The starting design is an 83-residue minibinder modelled against a fungal BolA-like protein, whose sequence here may be just one domain.

Target sequence: MWKQETFYIQKSHENADHHKPDYLNDAESAIWDKLVTAFSPTELMVQDISGGCGSMYGIEIASEKFRGAGMLKQQRMVNAVLSGEMKSWHGVQLRTRTPE

Starting design: MLILIDLDGTAYIFPRDPEPAAEAYVGKNVTYYADDQPPVRGRLLSFEVDEARRRGRARFRNAAGEVVAEFDLDDLVTLKLVR

Structure prediction before any mutation:
């Protein structure tokens, strides 16, 4: 069953622009770096939700660059940045937001 | 690739195997989006893939009757739940 409503979340005391979590594995770290480079997010969560197999990821991202774009456009922007990586994945849970 | 979007806005992205993923939305009211096609709103009746031809076909029911949308499996296709 592909449906997952929850993924593991580590709390951070700072936003994504200022603090990269030290608990990320190599694959999560690479995804984190790409998303920071592309979007300069104010909030970012990246987690392998496949038990460490590298086949499914949960991503939550808030970026000022999403402002004015509808939800589908925001998701397309993220998909374009990660398109190379996604070819080898089974699935992604993605939430995009514009900062408050 | 198939994207399923639930009522709270979470996207579930399936780079592969779109037919089993789409089963979760069969019977539900959705809006269908694909590149270079107008959106289709209706109840999803079926979502079928011809892997050999790299083509997909989605069937919907709405006030105009039954609508069929065809797409390339290499394109981005989205089914968004609506209330």
């Amino acid at each position: 069953m592909w449906k997952q409503e929850t993924f593991y979340i580590q709390k951070s005391h700072e936003n994504a622009d200022h603090h990269k979590p030290d608990y990320l594995n190599d694959a999560e770290s690479a995804i984190w770096d790409k998303l920071v480079t592309a979007f300069s997010p104010t909030e970012l969560m990246v987690q392998d939700i496949s038990g460490g197999c590298g086949s499914m990821y949960g991503i939550e991202i808030a970026s000022e660059k999403f402002r004015g774009a509808g939800m589908l456009k925001q998701q397309r922007m993220v998909n374009a940045v990660l398109s190379g990586e996604m070819k080898s994945w089974h699935g992604v849970q993605l939430r995009t937001r514009t900062p408050e | 690739m198939l994207i399923l979007i639930d009522l709270d806005g979470t996207a579930y992205i399936f780079p592969r195997d779109p037919e089993p993923a789409a089963e979760a939305y069969v019977g539900k009211n959705v809006t269908y989006y694909a590149d270079d096609q107008p959106p289709v709103r209706g109840r999803l009746l079926s979502f079928e893939v011809d892997e050999a031809r790299r083509r997909g076909r989605a069937r919907f029911r709405n006030a105009a009757g039954e609508v069929v949308a065809e797409f390339d499996l290499d394109d981005l296709v989205t089914l968004k739940l609506v209330r």

The binder's second strand lies along a target strand, with backbone hydrogen bonds from binder Ala11 to target Leu94 and from binder Ile13 to target Val92. Beside this pairing, binder Asp8 and Thr10 engage target Arg95, while binder Tyr12 and Phe14 rest on target Trp2. Along a target helix, binder Ile5 and Lys80 meet Met71, binder Tyr33 covers Leu72, and binder Asp35 forms a salt bridge with Arg76.

All structures and binding outcomes here are computed estimates, and none has been measured. Each round mutates the binder and compares the result with the working design, meaning the best one so far.

Q: Binder Ile3, in the first strand, only grazes target Gln75 and Asn79. What does I3V do?

A: The mutant is predicted to bind better, and I3V enters the working design. Valine keeps the branched shape that suits a strand, with one carbon fewer. It grazes the same residues, so the contacts do not explain the gain.

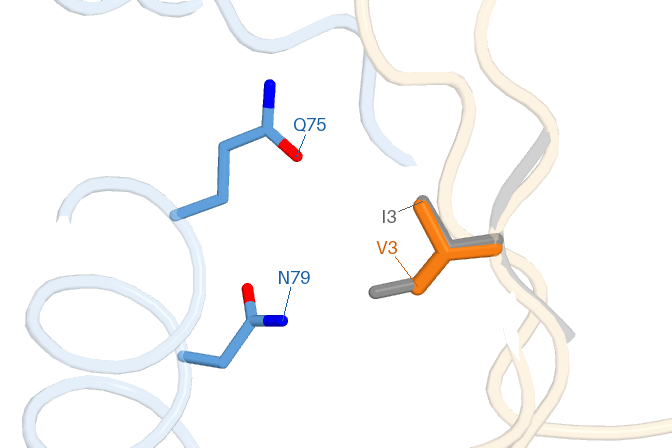
I3V beside target Gln75 and Asn79, with the old side chain in gray, the new one in orange and target residues in blue. The close-ups each come from a single predicted structure, whose polar contacts are dashed; the discussion ignores those that don't recur across predictions.

Q: Binder Pro15, in the loop after the second strand, rests on target Met86. How does P15L fare?

A: The calculation strongly disfavors it. Leucine reaches target Met86, Trp89 and His90 and makes a backbone hydrogen bond with His90, but binder Ile13 loses Met86. Proline's rigid ring may hold the end of the strand in a shape worth more than the added contacts.

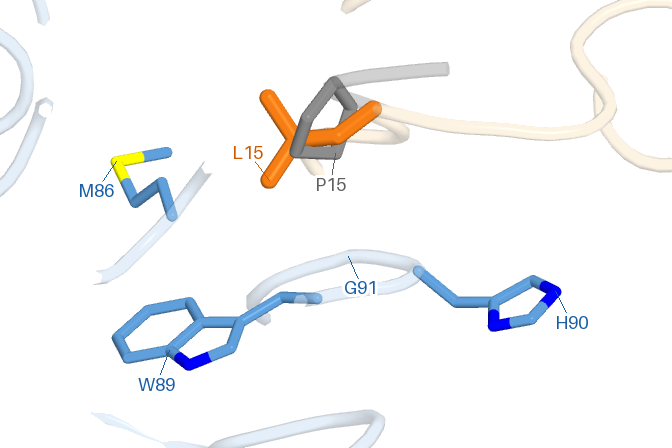
P15L with target Met86, Trp89, His90 and Gly91.

Q: Binder Tyr33, in the third strand, lies against target Leu72. What follows from Y33K?

A: The modelled interaction gets much weaker. Lysine leaves Leu72 and only brushes target Arg76, although binder Thr78 picks up Leu72 and binder Arg16 gains a hydrogen bond to target His90. A flexible, positive chain is probably a poor substitute for a ring covering a leucine.

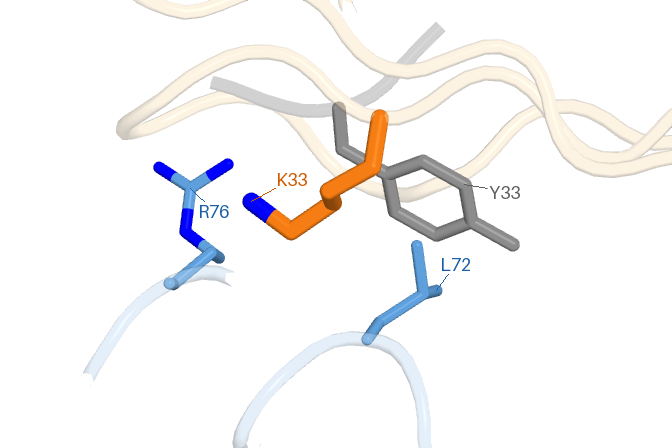
Y33K with target Leu72 and Arg76.

Q: In the working design, binder loop residue Arg16 skims target Lys87, Ser88 and Trp89. What about R16Y?

A: It is far less likely to bind, by the model. Tyrosine settles against target Lys87 and hydrogen bonds to its backbone, so lost contact is not the explanation. This loop position may prefer a flexible, charged side chain to a bulky ring.

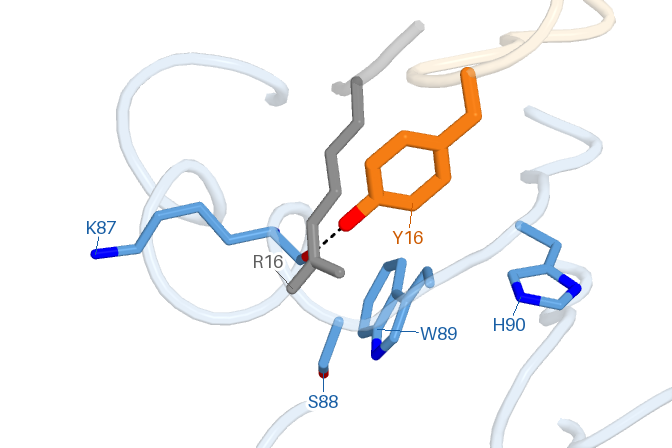
R16Y with target Lys87, Ser88, Trp89 and His90.

Q: Binder Thr10, in the second strand, leans on target Arg95 and hydrogen bonds to it, while binder Arg16 has only its light contacts. How does T10M + R16I turn out?

A: The pair underperforms in silico. Methionine spreads over target Gln93, Leu94 and Arg95 without threonine's hydrogen bond, and isoleucine meets target Trp89 and His90. Trading polar groups for hydrophobic ones may be the cost, but this round cannot say which mutation is responsible.

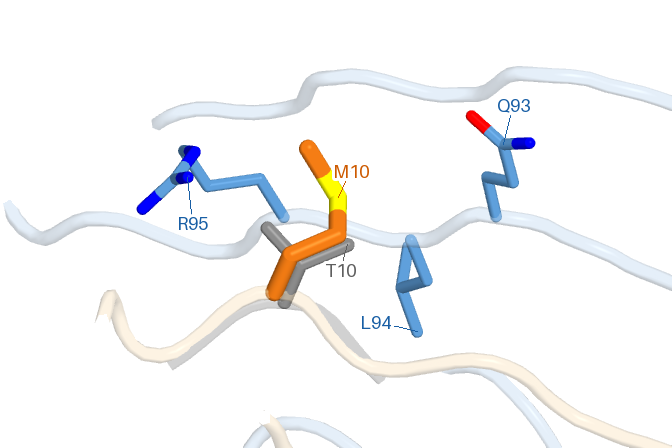
T10M with target Gln93, Leu94 and Arg95.

Q: Binder Ala63 sits in a loop with no lasting target contact, and binder Leu76, in the seventh strand, grazes target Arg76 and Asn79. What is the effect of A63D + L76D?

A: The calculation favors the pair, and both are carried forward. Binder Asp63 stays clear of the target, and binder Asp76 only brushes target Arg76. Elsewhere, binder Met1 gains target Asn79 and binder Thr78 gains target Leu72. Negative charge near an arginine could help, though no salt bridge from Asp76 appears and neither mutation is tested alone.

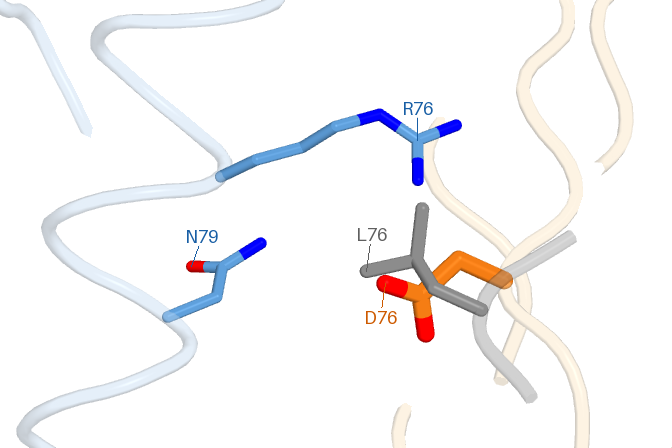
L76D with target Arg76 and Asn79.

Q: Binder Ile13 nestles among target Met86, Val92 and Leu94 and pairs with the Val92 backbone. What happens with I13A?

A: Predicted binding is worse. The backbone hydrogen bond survives, but the side-chain packing goes. New contacts elsewhere, including a salt bridge from binder Asp8 to target Arg95, do not make up for it. Alanine is probably too small to fill this hydrophobic patch.

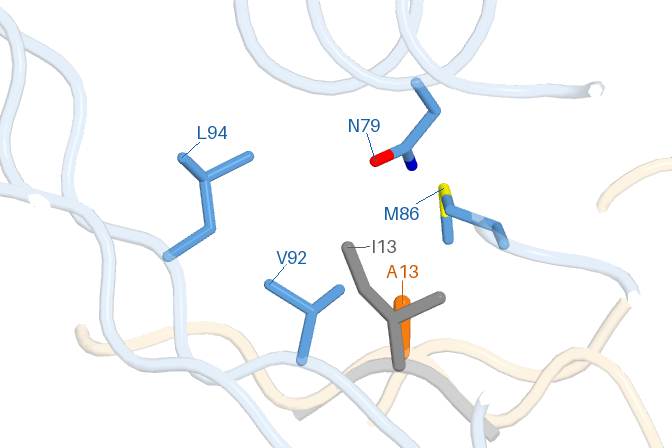
I13A with target Asn79, Met86, Val92 and Leu94.

Q: Binder Pro15 touches target Met86, and binder Asp35, in another loop, forms a salt bridge with target Arg76. Where does P15V + D35R lead?

A: It leads to a weaker modelled interaction. Like leucine before it, valine keeps Met86 and adds a backbone hydrogen bond with target His90, while binder Ile13 loses Met86. Binder Arg35 finds no stable partner, as might be expected when like charges face each other. Either mutation could account for the decline.

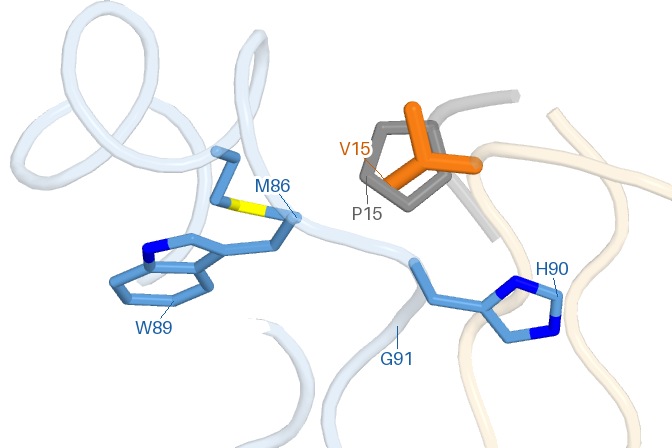
P15V with target Met86, Trp89, His90 and Gly91.

Q: Binder Lys80, in the seventh strand, lies against target Met71. What does the model make of K80V?

A: Predicted binding is about the same, and the working design keeps lysine. Valine does not hold on to Met71, and binder Arg16 loses a hydrogen bond to the backbone of target Ser88. Neither contact seems to contribute much.

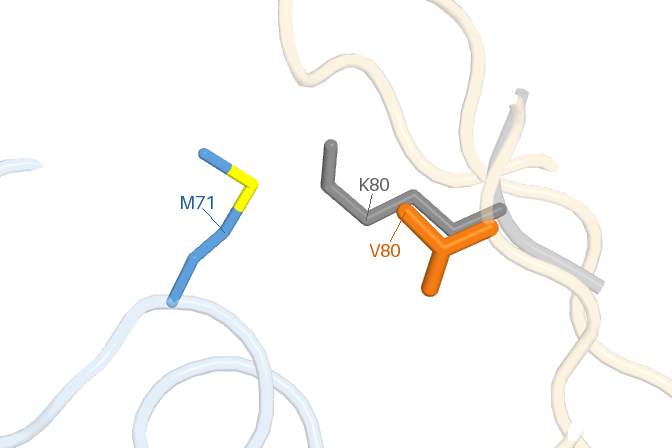
K80V with target Met71.

Q: Binder Tyr33 still covers target Leu72. How does Y33R compare?

A: It is predicted to bind far worse. Arginine hardly reaches Leu72, and the salt bridge between binder Asp35 and target Arg76 disappears. Both positive replacements give up the ring's packing and bring charge toward Arg76, either of which could explain their results.

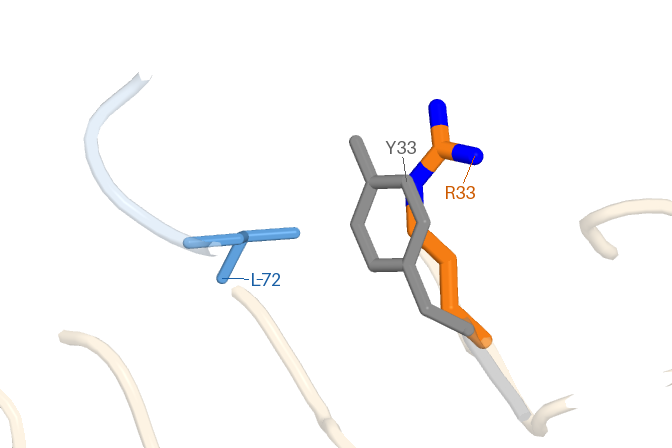
Y33R with target Leu72.

Q: Binder Phe14, in the second strand, at this point makes only glancing contact with target His90. What comes of F14M?

A: It underperforms badly in silico. Methionine touches His90 just as lightly, and binder Met1 loses target Asn79, which hardly explains so large a drop. The ring may support the binder's own fold, or the contact with target Trp2 seen in the starting design.

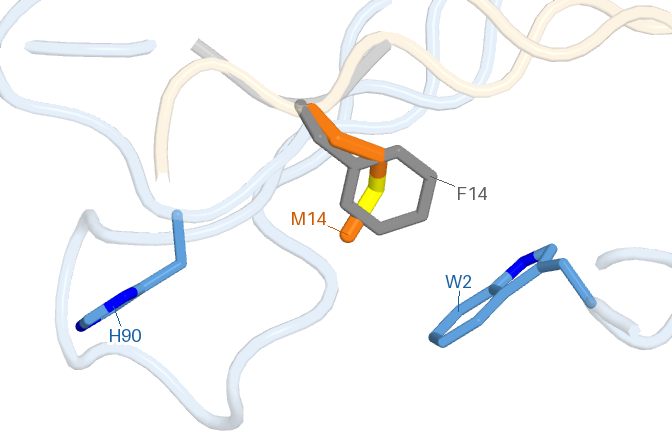
F14M with target Trp2 and His90.

Q: Binder Gly9, in the second strand, skims target Met71, Gln75 and Leu94, while binder Ala24, in the first helix, has no persistent contact. How does G9Q + A24L do?

A: The pair is less likely to bind, by the model. Glutamine meets target Met71 and makes a backbone hydrogen bond to target Gln75, while leucine stays off the target. The contacts offer no clear cause. Replacing glycine might strain the adjoining turn, but its effect cannot be separated from that of A24L.

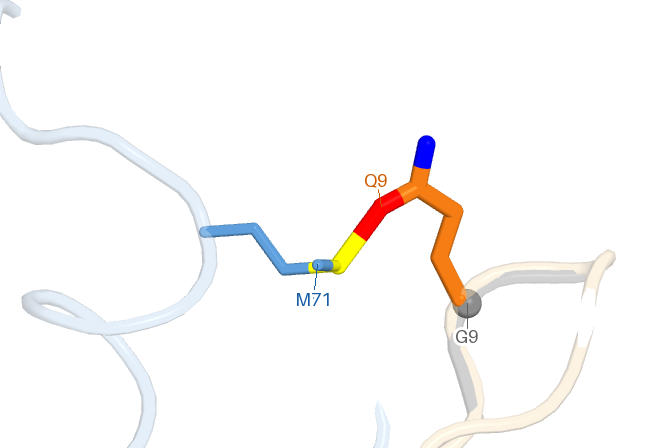
G9Q with target Met71.

Q: Binder Ala11 touches target Gln75 and pairs with the backbone of target Leu94. What does A11Y bring?

A: The modelled interaction gets stronger, and A11Y joins the working design. Tyrosine keeps the strand pairing, fits among target Met71, Gln75, Leu94 and Thr96, and hydrogen bonds to both Thr96 and the Met71 backbone. Binder Val3 also settles against target Gln75, and binder Asp8 forms its salt bridge with target Arg95. The ring appears to fill space between the target's helix and strand, with polar partners for its hydroxyl.

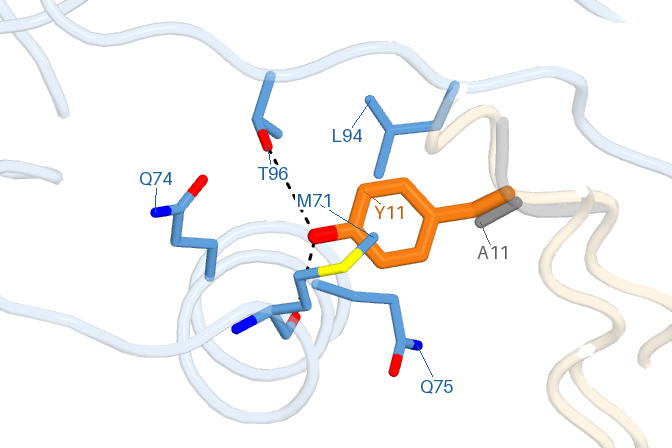
A11Y with target Met71, Gln74, Gln75, Leu94 and Thr96.

Q: Binder Val3 now rests on target Gln75, and binder Phe14 on target Trp2. What is the result of V3R + F14L?

A: The calculation disfavors it heavily. The binder can no longer be placed with confidence, so no new contacts can be read. Losing the ring would fit the F14M result, but a long, charged arginine at position 3 could also be disruptive.

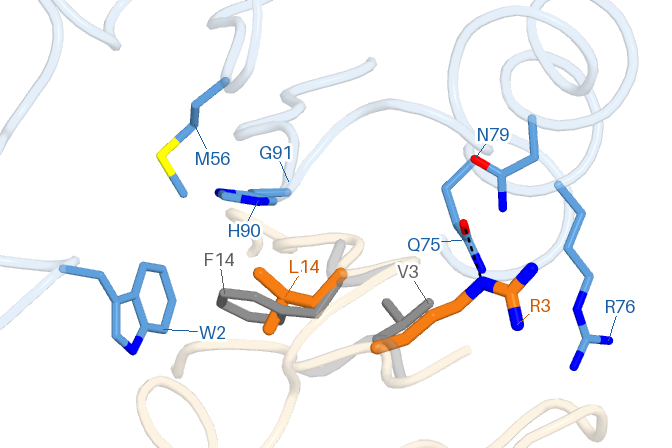
V3R + F14L with target Trp2, Met56, Gln75, Arg76, Asn79, His90 and Gly91.

Q: Binder Arg16 now hydrogen bonds to the backbone of target Ser88 and lies against target His90. How does R16K fare?

A: The model sees little difference in binding, and arginine stays. Lysine rests on Ser88 without the hydrogen bond or the His90 contact. Set beside the tyrosine and isoleucine variants, this suggests that a long, positive side chain matters more than any particular contact.

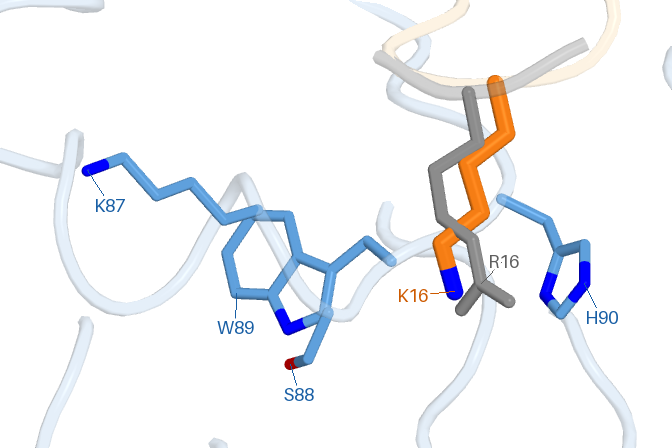
R16K with target Lys87, Ser88, Trp89 and His90.

Q: Binder Tyr11 touches target Met71, Gln75, Leu94 and Thr96, while binder Ala21, in the first helix, has no regular target partner. What happens with Y11A + A21P?

A: This design is predicted to bind worse. Alanine retains only the Gln75 contact and the Leu94 backbone pairing, and binder Val3 loses Gln75. Undoing A11Y is a likely cause, given its earlier gain alone. Proline stays clear of the target but could also disturb the binder's helix.

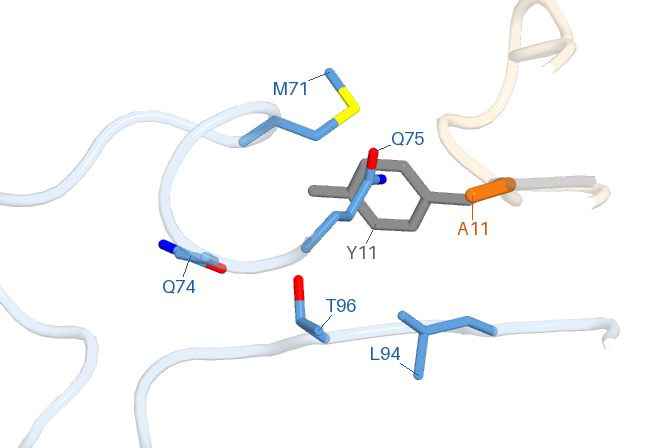
Y11A with target Met71, Gln74, Gln75, Leu94 and Thr96.

Q: Binder Thr10 lies against target Gln93 and Arg95 and hydrogen bonds to the latter. What does T10A do?

A: It underperforms in silico. Alanine still touches Arg95 but loses Gln93 and the hydrogen bond. Methionine lacked that bond too, which suggests that threonine's hydroxyl is useful here, perhaps along with its preference for strands.

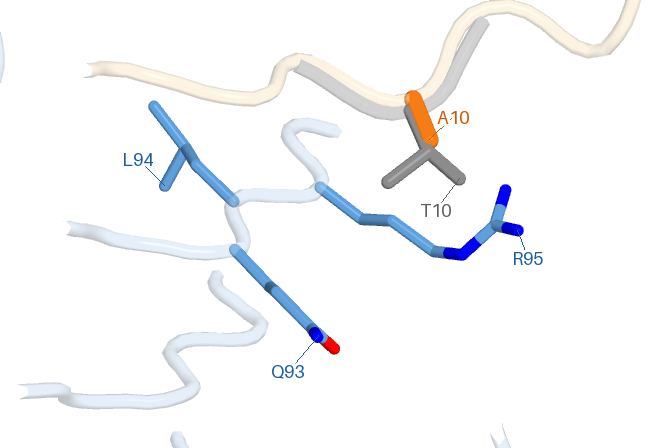
T10A with target Gln93, Leu94 and Arg95.

Q: Binder Ala24 has no lasting contact with the target. What follows from A24E?

A: Predicted binding is essentially unchanged, and the mutation is not kept. Glutamate finds no steady partner either, so the added charge probably sits in solvent.

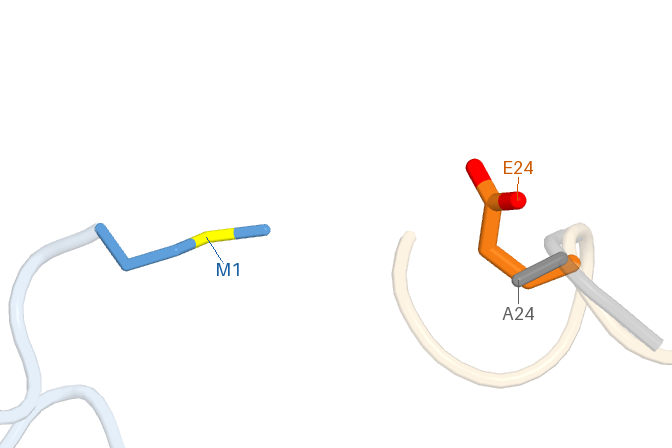
A24E with target Met1.

The best design overall carries I3V + A11Y + A63D + L76D. It is predicted to bind far better than the starting design, and its modelled interface is confident.

Final design: MLVLIDLDGTYYIFPRDPEPAAEAYVGKNVTYYADDQPPVRGRLLSFEVDEARRRGRARFRNDAGEVVAEFDLDDDVTLKLVR

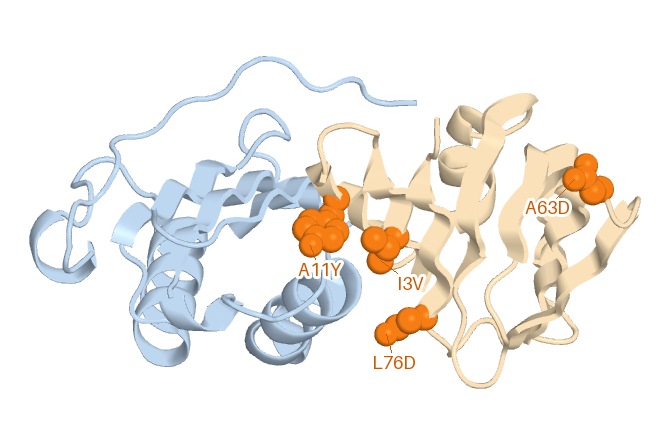
The whole final complex, with the target in pale blue, the binder in pale orange and side chains that differ from the start as orange spheres.

For this target, the predictions favor a binder strand that pairs with target Val92 and Leu94 and fills the space beside them. Binder position 11 does best with tyrosine, reaching target Met71, Gln75 and Thr96, and position 13 with a sizeable hydrophobic side chain such as isoleucine. Around them, the model prefers threonine at 10 for target Arg95, phenylalanine at 14 near target Trp2, proline at 15 by target Met86, and arginine or lysine at 16.

Along the target helix, the predictions favor valine at binder position 3 and tyrosine at 33 over target Leu72. Acidic residues at 35 and 76 appear to suit target Arg76, though that evidence comes from paired mutations. Binder positions 24 and 80 tolerate glutamate and valine, respectively.

The calculations argue against shrinking the side chains at binder positions 10, 11 and 13, replacing Phe14 or Pro15, putting a bulky ring at 16, or placing positive charge at 33 and probably 35. Extra contacts alone are a poor guide, since several mutations add them and still lower predicted binding.